# Mutations at the interface of a minibinder and a pentapeptide repeat protein

A phenylalanine in a loop, with a lysine beside it and an arginine nearby, marked the site studied here on a pentapeptide repeat-containing protein from Streptomyces. The binder was a helical miniprotein of 63 residues. All structures and binding outcomes described here were computed rather than measured.

Target sequence: MTTRPSARNRLAALPRSAALTAEDFAGQDLISVLLAPLRFTRCSFAGADLRHADLSRCSLKFCDLSHADLRGASLRGARLAGCDLSHADLRDADLTGAVLGSVNTGVPPHGLTDLTAARFERAVLRDVRLEGVTGEPRGFPEQRIRPGSPSTRA

Starting binder sequence: MSEEEKRAIIEMLRAMPNYRPLFDELGDERVFRAMKAAEDEDDDDEIIRALFLEAAERKRRRQ

Co-folded model of the target and the binder:
Amino acid sequence: MTTRPSARNRLAALPRSAALTAEDFAGQDLISVLLAPLRFTRCSFAGADLRHADLSRCSLKFCDLSHADLRGASLRGARLAGCDLSHADLRDADLTGAVLGSVNTGVPPHGLTDLTAARFERAVLRDVRLEGVTGEPRGFPEQRIRPGSPSTRA
Amino acid sequence: MSEEEKRAIIEMLRAMPNYRPLFDELGDERVFRAMKAAEDEDDDDEIIRALFLEAAERKRRRQ
Repeated sequence: MTTRPSARNRLAALPRSAALTAEDFAGQDLISVLLAPLRFTRCSFAGADLRHADLSRCSLKFCDLSHADLRGASLRGARLAGCDLSHADLRDADLTGAVLGSVNTGVPPHGLTDLTAARFERAVLRDVRLEGVTGEPRGFPEQRIRPGSPSTRA
Repeated sequence: MSEEEKRAIIEMLRAMPNYRPLFDELGDERVFRAMKAAEDEDDDDEIIRALFLEAAERKRRRQ
């Protein structure tokens, strides 16, 4: 009797230099999975359970992380470009040195990383760079979202 | 790749807000072929950017 390899097992078995394109991990149980430093393009992690996952130094381009549970995950030094983080839960995640940016599509807002309703309470945001984001997250200092923005209260 | 795999990829990508407009404006085959070509290029951003610009231009002409 054999069972289908879980998404966790498939990802854990990859060479660390692997690049994945157009893979569907939506809704998968990826708790504590080692993803560092894999590269993902046009992959879906929508609604996946990524609690305590290691996404350190990963490159994610045009990936769907909407509604993903990233509580306690490491995103240290990760680069997210044009990703959908809407409604993602990043509470207690470590984003030290992460870059949240865009892919230049020439037609904004397409290509911006979407932070709508994403939760960042207690996340470590040291040295995070925002290089092309949209949406209104929770628990993320507004000044860091729009450096130099006049949106700070008088 | 099989036709079943191709349709699954298209279905997943159409569900993504960033890509849905490309498929709506340019059709499944055009977008899928370009994205497969982008997988083989070091500068895939230029191919993807061209798709978005083409779709935006087509939408402007329709309006």

That phenylalanine, target F62, was contacted by Y19, I48 and F52 of the starting binder. Of its basic neighbours, target R42 met binder L13, Y19 and M35, and target K61 formed salt bridges with binder D44 and D45. Each variant was built on the running best, initially the starting design, and compared with it. All mutations were in the binder.

## L13→F

Once L13→F was made, the predicted interaction with the target was undermined. The leucine, in helix 1, had rested against target R42, whereas the variant could not be placed reliably on the target. A rigid aromatic ring may have been too bulky for the space beside the arginine.

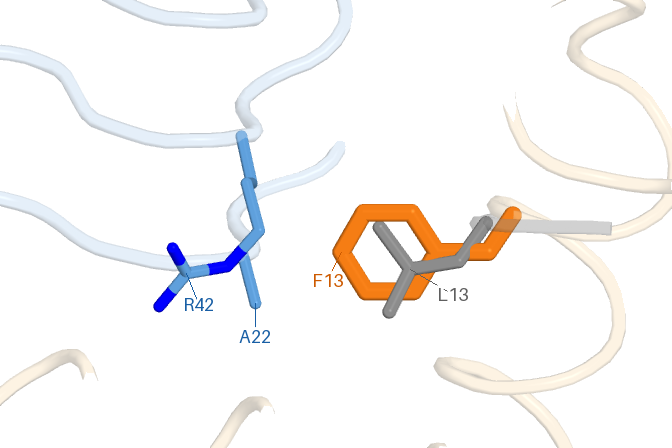
The L13→F mutation, with the old side chain in gray, the new one in orange and target A22 and R42 in blue. These views use one predicted model apiece and draw its polar contacts as dashes; only those that persist from model to model count as bonds in the text.

## I9→L, P21→Q and L53→F

Predicted affinity following I9→L, P21→Q and L53→F turned out much lower. Binder I9 in helix 1 had contacted target A22, P21 in helix 2 had grazed target H110, and L53 in helix 4 had lain against target G106. No dependable arrangement of the complex emerged, and the loss could not be assigned to any one mutation.

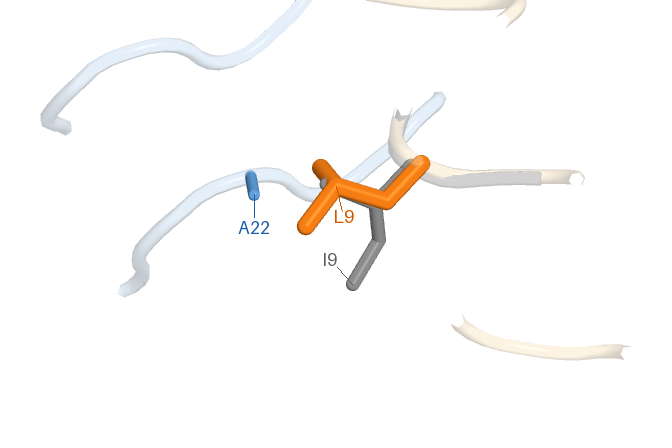
The I9→L mutation beside target A22.

## D45→G, R49→K and F52→S

In the modelled complex, the variant with D45→G, R49→K and F52→S bound less favorably than the running best. All three positions lay in helix 4, where D45 had paired with target K61, R49 had contacted target N104 and T105, and F52 had covered target F62, T105, V107 and H110. The new binding mode was uncertain. Loss of the charge pair or of the aromatic ring could have contributed, as could glycine's tendency to loosen a helix.

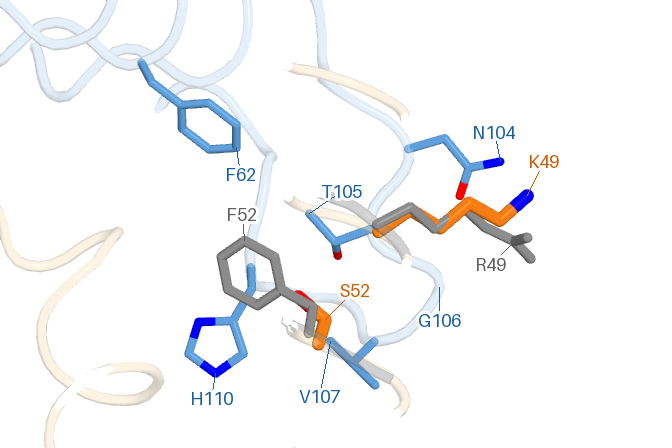
F52→S and R49→K, laid onto the earlier design's pose, with target F62, N104, T105, V107 and H110.

## N18→Q, Y19→W and I48→W

The variant carrying N18→Q, Y19→W and I48→W looked like a worse binder than the running best in the prediction. Binder Y19 and I48 had both pressed against target F62, while binder N18 had only brushed target G82, H110 and G111. Two tryptophans may have crowded the target phenylalanine, although the complex was too poorly defined to show this.

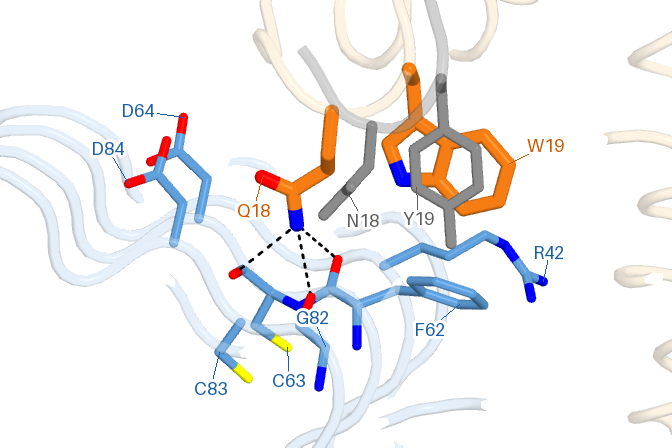
N18→Q and Y19→W near target R42, F62, C63 and G82.

## E39→L, D45→W and R49→Q

With E39→L, D45→W and R49→Q on the binder, computed affinity decreased sharply relative to the running best. Binder E39 in helix 3 had touched target T21, D45 had engaged target K61 and V103, and R49 had lain along target N104 and T105. The variant found no settled position. Tryptophan could not have kept the salt bridge to the target lysine, but that was only one of three charges removed together.

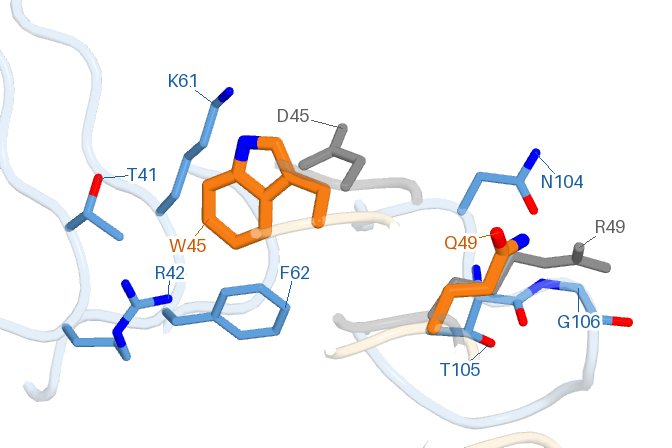
D45→W and R49→Q with target K61, F62, N104 and T105.

## M12→F, N18→L and F52→Q

Once M12→F, N18→L and F52→Q were introduced, the modelled interaction was severely weakened. Binder M12 in helix 1 had stretched across target A22, E23, D24 and S44, and binder F52 had spanned target F62 and the loop around V107; binder N18 had made only glancing contact. The new contacts could not be established. Disturbing two broad packing surfaces at once was a plausible cause.

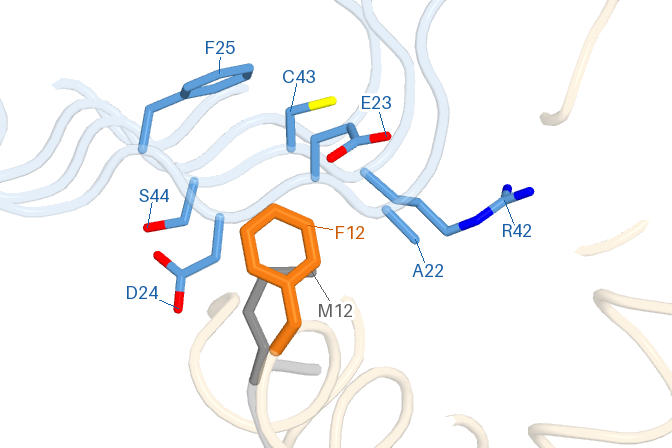
M12→F, superimposed on the earlier design's pose, with target A22, E23, D24 and S44.

## I9→F, M16→Y and Y19→V

Computed affinity after I9→F, M16→Y and Y19→V came out far lower. Binder I9 had met target A22, the loop residue M16 had met target S44 and D64, and Y19 had sat against target R42 and F62. No trustworthy complex was obtained. Valine may have been too short to replace the ring, or the new aromatic side chains too large for their sites.

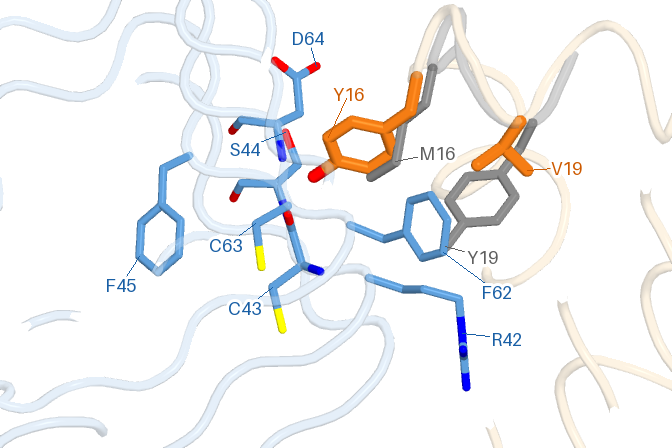
M16→Y and Y19→V, laid onto the earlier design's pose, with target R42, S44, F62 and D64.

## M16→H, E39→Q and R49→S

When modelled with the target, the variant combining M16→H, E39→Q and R49→S bound much less favorably than the running best. The original side chains had packed against target S44 and D64, target T21, and target N104 and T105, respectively. Histidine and serine offer less flexible reach than methionine and arginine, which may have cost packing, but the variant's placement was too doubtful to confirm it.

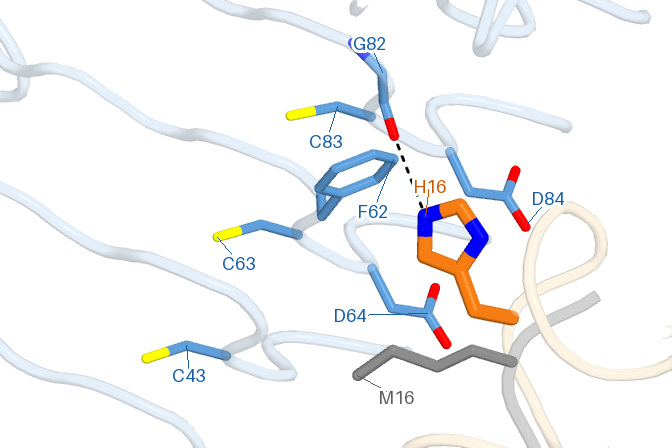
M16→H near target F62, C63, D64 and D84.

## Y19→F

The Y19→F variant looked, by prediction, like a far better binder than the running best. Phenylalanine at this helix 2 position packed against target R42 and F62, just as tyrosine had, while elsewhere binder I9 lost its contact with target A22. The contacts alone therefore did not explain the gain.

The two side chains differ only by a hydroxyl group. Burying a hydroxyl without a hydrogen-bond partner is costly because it must give up its water, so a purely nonpolar ring may have better suited the target phenylalanine and the aliphatic stem of the arginine. Y19→F was carried forward.

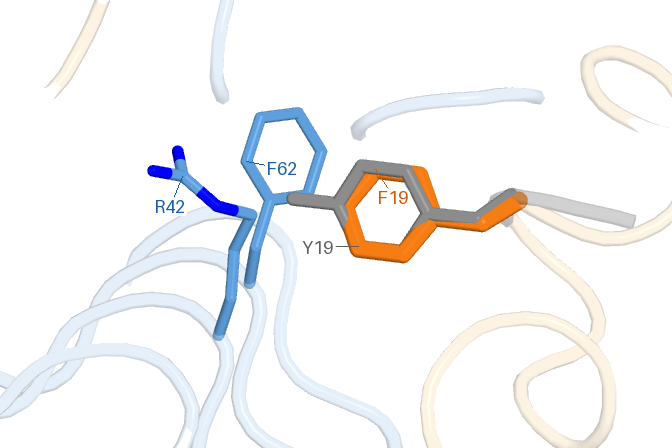
Y19→F with target R42 and F62.

## L53→F

With L53→F alone added to the binder, predicted affinity decreased relative to the running best. The leucine in helix 4 had packed against target G106, whereas the phenylalanine merely skimmed target V107. Glycine lets a neighbour approach the backbone closely, and the branched leucine apparently fitted that surface better than a flat ring did.

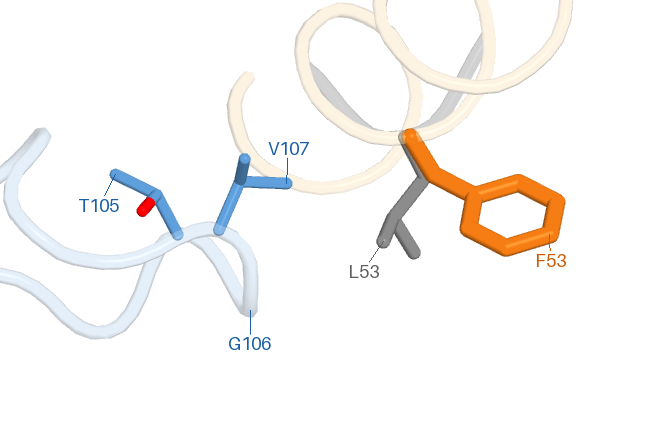
L53→F beside target T105, G106 and V107.

## N18→Q

Once N18→Q was made, the computed interaction was weakened. In the running best, this helix 2 asparagine packed against target F62 and hydrogen-bonded to the backbone of target G82 and G111. Glutamine kept the bond to G82, exchanged G111 for target C63 and no longer packed against F62. Binder M16 also shifted from target S44 to target R42 and C63, and binder P21 gained contact with target H110. These gains apparently did not repay what the longer amide gave up.

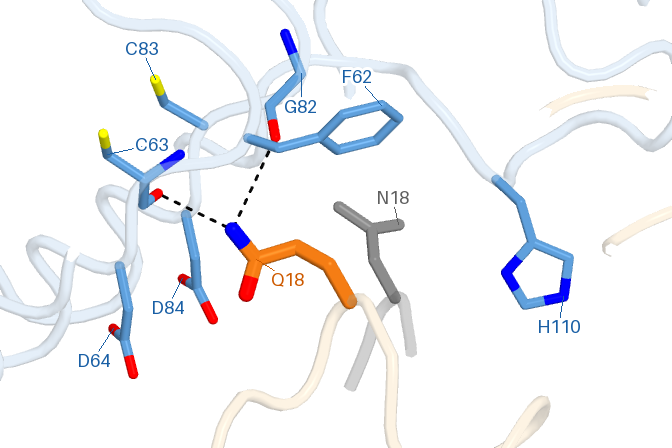
N18→Q with target F62, C63, G82 and H110.

## P17→K, N18→Q and D40→E

Predicted affinity following P17→K, N18→Q and D40→E turned out higher. The proline in helix 2 had scarcely reached target D84 and H110, but the lysine formed salt bridges with target D84 and D114 and a hydrogen bond with target S86. Binder Q18 bonded to the backbone of target C63 and G82, this time retaining the packing against target F62. Position 40 in helix 3 made no lasting contact before or after. Binder M16 and P21 changed contacts as they had with N18→Q alone, and binder L13 parted from target R42.

Because N18→Q had been unfavorable by itself, the positive charge placed beside two target aspartates was the likeliest source of the gain, although no variant isolated it. All three mutations were carried forward, joining Y19→F.

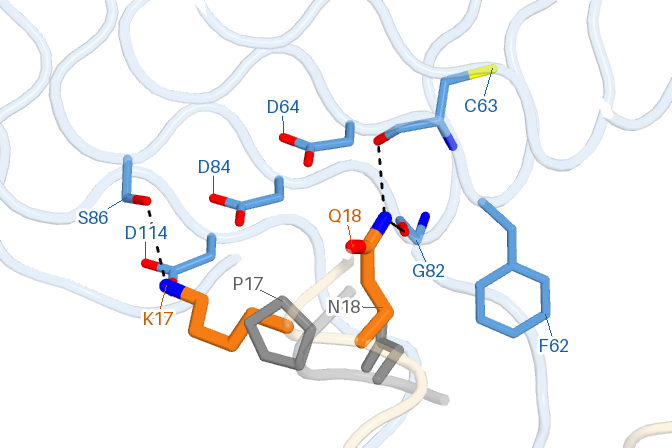
P17→K and N18→Q with target F62, C63, G82, D84, S86 and D114.

## M35→F, E41→S and I48→M

In calculations of the complex, the variant with M35→F, E41→S and I48→M bound far less favorably than the running best. Binder M35 in helix 3 had leaned on target R42, and I48 in helix 4 on target F62, while the loop residue E41 had no persistent target partner. The variant lacked a well-defined binding mode. Altered packing at the target phenylalanine or a change in the binder's loop could have been responsible.

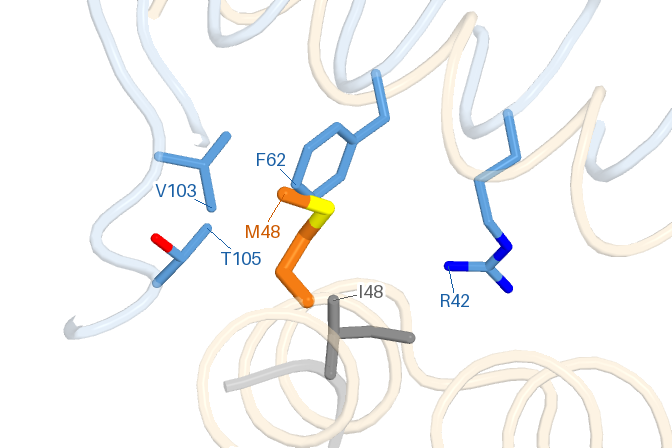
I48→M, overlaid on the earlier design's pose, with target R42, F62, V103 and T105.

## R7→Q

The R7→Q variant looked like neither a better nor a worse binder than the running best in the prediction. Neither side chain at this helix 1 position stayed in contact with the target, consistent with the charge there mattering little to the interface. The mutation was not retained.

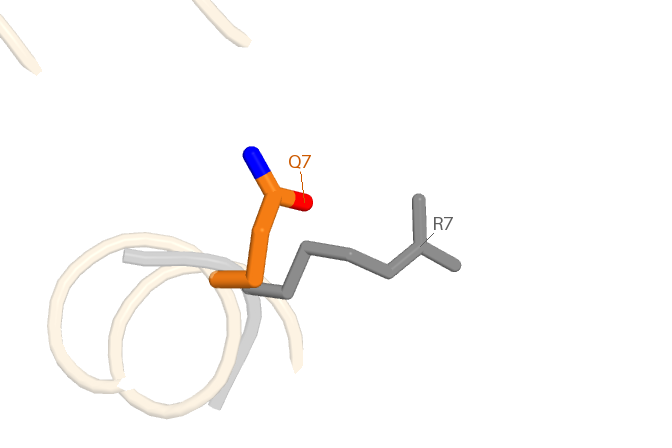
R7→Q, with no target residue close enough to be drawn.

## V31→A

With V31→A on the binder, modelled affinity fell steeply relative to the running best. The valine in helix 3 had made no sustained contact with the target, yet the alanine variant could not be positioned with confidence. Interface contacts did not account for this. The valine may have supported the packing between the binder's own helices.

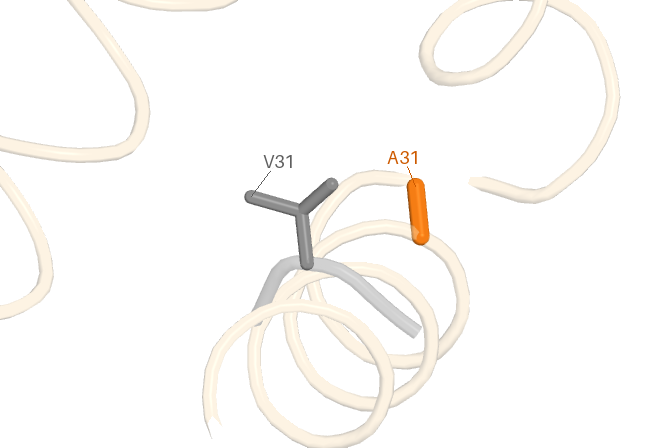
V31→A, laid onto the earlier design's pose, with no target residue near enough to be drawn.

## F19→D

Once F19→D was made, the predicted interaction was greatly undermined. The ring had packed against target R42 and F62, and no reliable complex was found with aspartate in its place. Although a carboxylate can pair with arginine, the result suggested that this position needed nonpolar surface, in line with the earlier gain on removing the tyrosine hydroxyl.

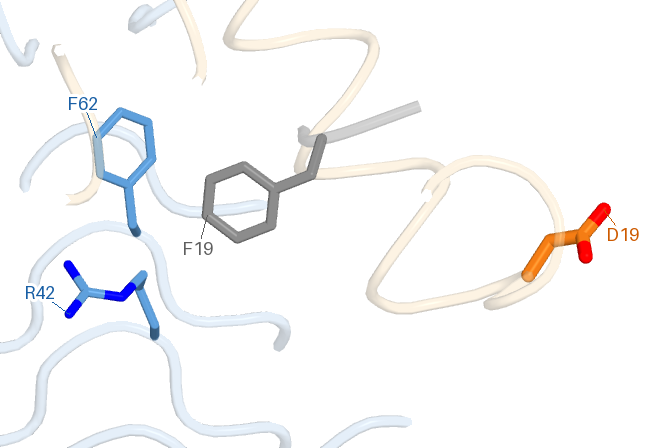
F19→D with target R42 and F62.

## M35→F

Computed affinity following M35→F alone was essentially unchanged. Phenylalanine packed against target R42 as methionine had, so this helix 3 position appeared to accept either hydrophobic side chain. The earlier loss with M35→F, E41→S and I48→M thus probably arose from the other two mutations or from the combination. The running best kept its methionine.

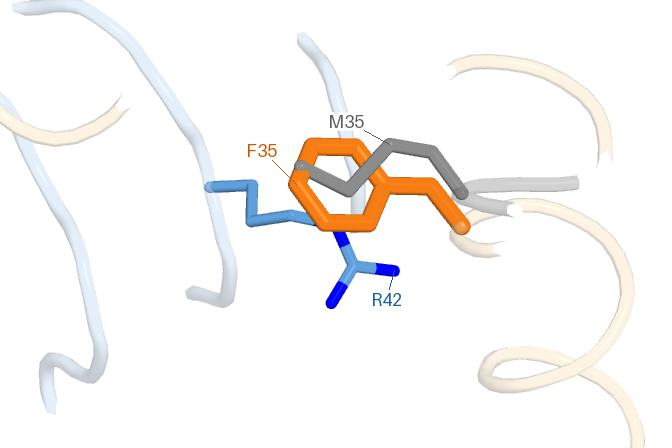
M35→F beside target R42.

## M12→I, F19→Y and D44→L

In the modelled complex, the variant bearing M12→I, F19→Y and D44→L bound much less favorably than the running best. Binder M12 had covered target A22, E23, D24 and S44, F19 had contacted target R42 and F62, and D44 in helix 4 had formed salt bridges with target R42 and K61. The new geometry remained unresolved. Restoring tyrosine reversed a favorable change, and leucine could form neither salt bridge, but the share of each mutation was unknown.

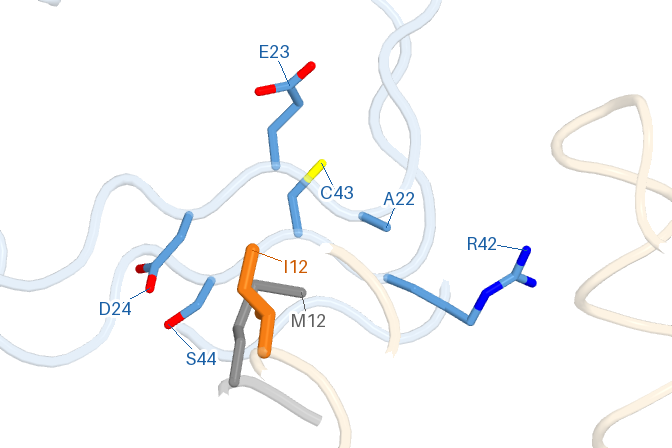
M12→I, superimposed on the earlier design's pose, with target A22, E23, D24 and S44.

## M12→R, F19→L and R49→A

The variant with M12→R, F19→L and R49→A looked like a far worse binder than the running best when modelled. Binder M12 had lain against target E23 and D24, where an arginine might have found acidic partners, but no credible placement emerged. Any such benefit could have been masked by the other mutations, which removed the ring contacting target R42 and F62 and truncated the side chain contacting target N104 and T105.

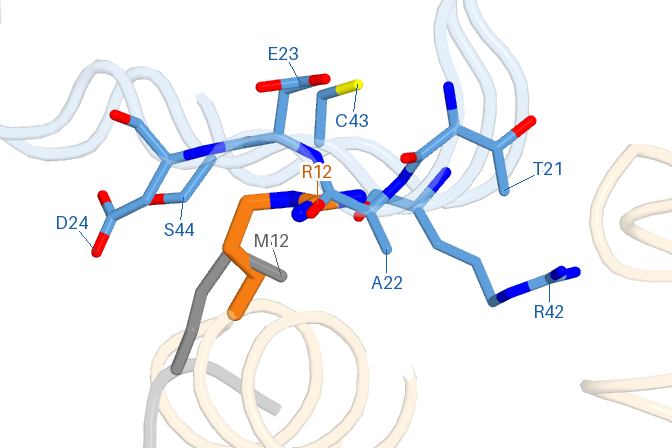
M12→R, laid onto the earlier design's pose, with target A22, E23, D24 and S44.

## The design with P17→K, N18→Q, Y19→F and D40→E

The best design overall carried P17→K, N18→Q, Y19→F and D40→E. It was predicted to bind far better than the starting design, and its interface was modelled with confidence.

Final binder sequence: MSEEEKRAIIEMLRAMKQFRPLFDELGDERVFRAMKAAEEEDDDDEIIRALFLEAAERKRRRQ

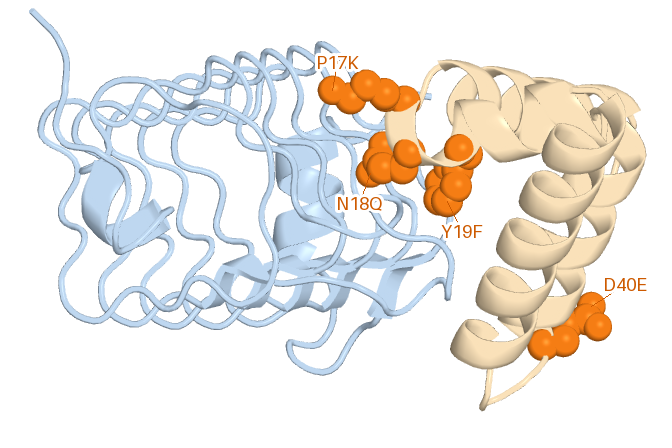
The whole final complex, with the target in pale blue, the binder in pale orange and the side chains that differ from the start as orange spheres.

## What the predictions favored

The predictions favored a nonpolar cluster around target F62, formed by binder F19, I48 and F52. Position 19 gave the clearest evidence, with phenylalanine much preferred to both tyrosine and aspartate. Binder M12, M16 and M35 extended the packing around target R42 and toward target A22, and position 35 also tolerated phenylalanine. Binder R49, L53 and A56 followed the target loop from N104 to V107.

Around this cluster, the favored design matched the target's charges, with binder D44 and D45 facing the basic patch of target R42 and K61, and binder K17 facing target D84 and D114. Binder Q18 added hydrogen bonds to the target backbone, but was favored only in the company of K17 and E40.

The predictions argued against a hydroxyl or an acid at binder position 19, against phenylalanine in place of leucine at 13 or 53, and against trimming V31 to alanine, even though it lay outside the interface. Variants that altered binder M12, M16, D44, D45, I48, R49 or F52 all fared worse, but each carried several mutations, so the case for keeping any one of these residues was less direct.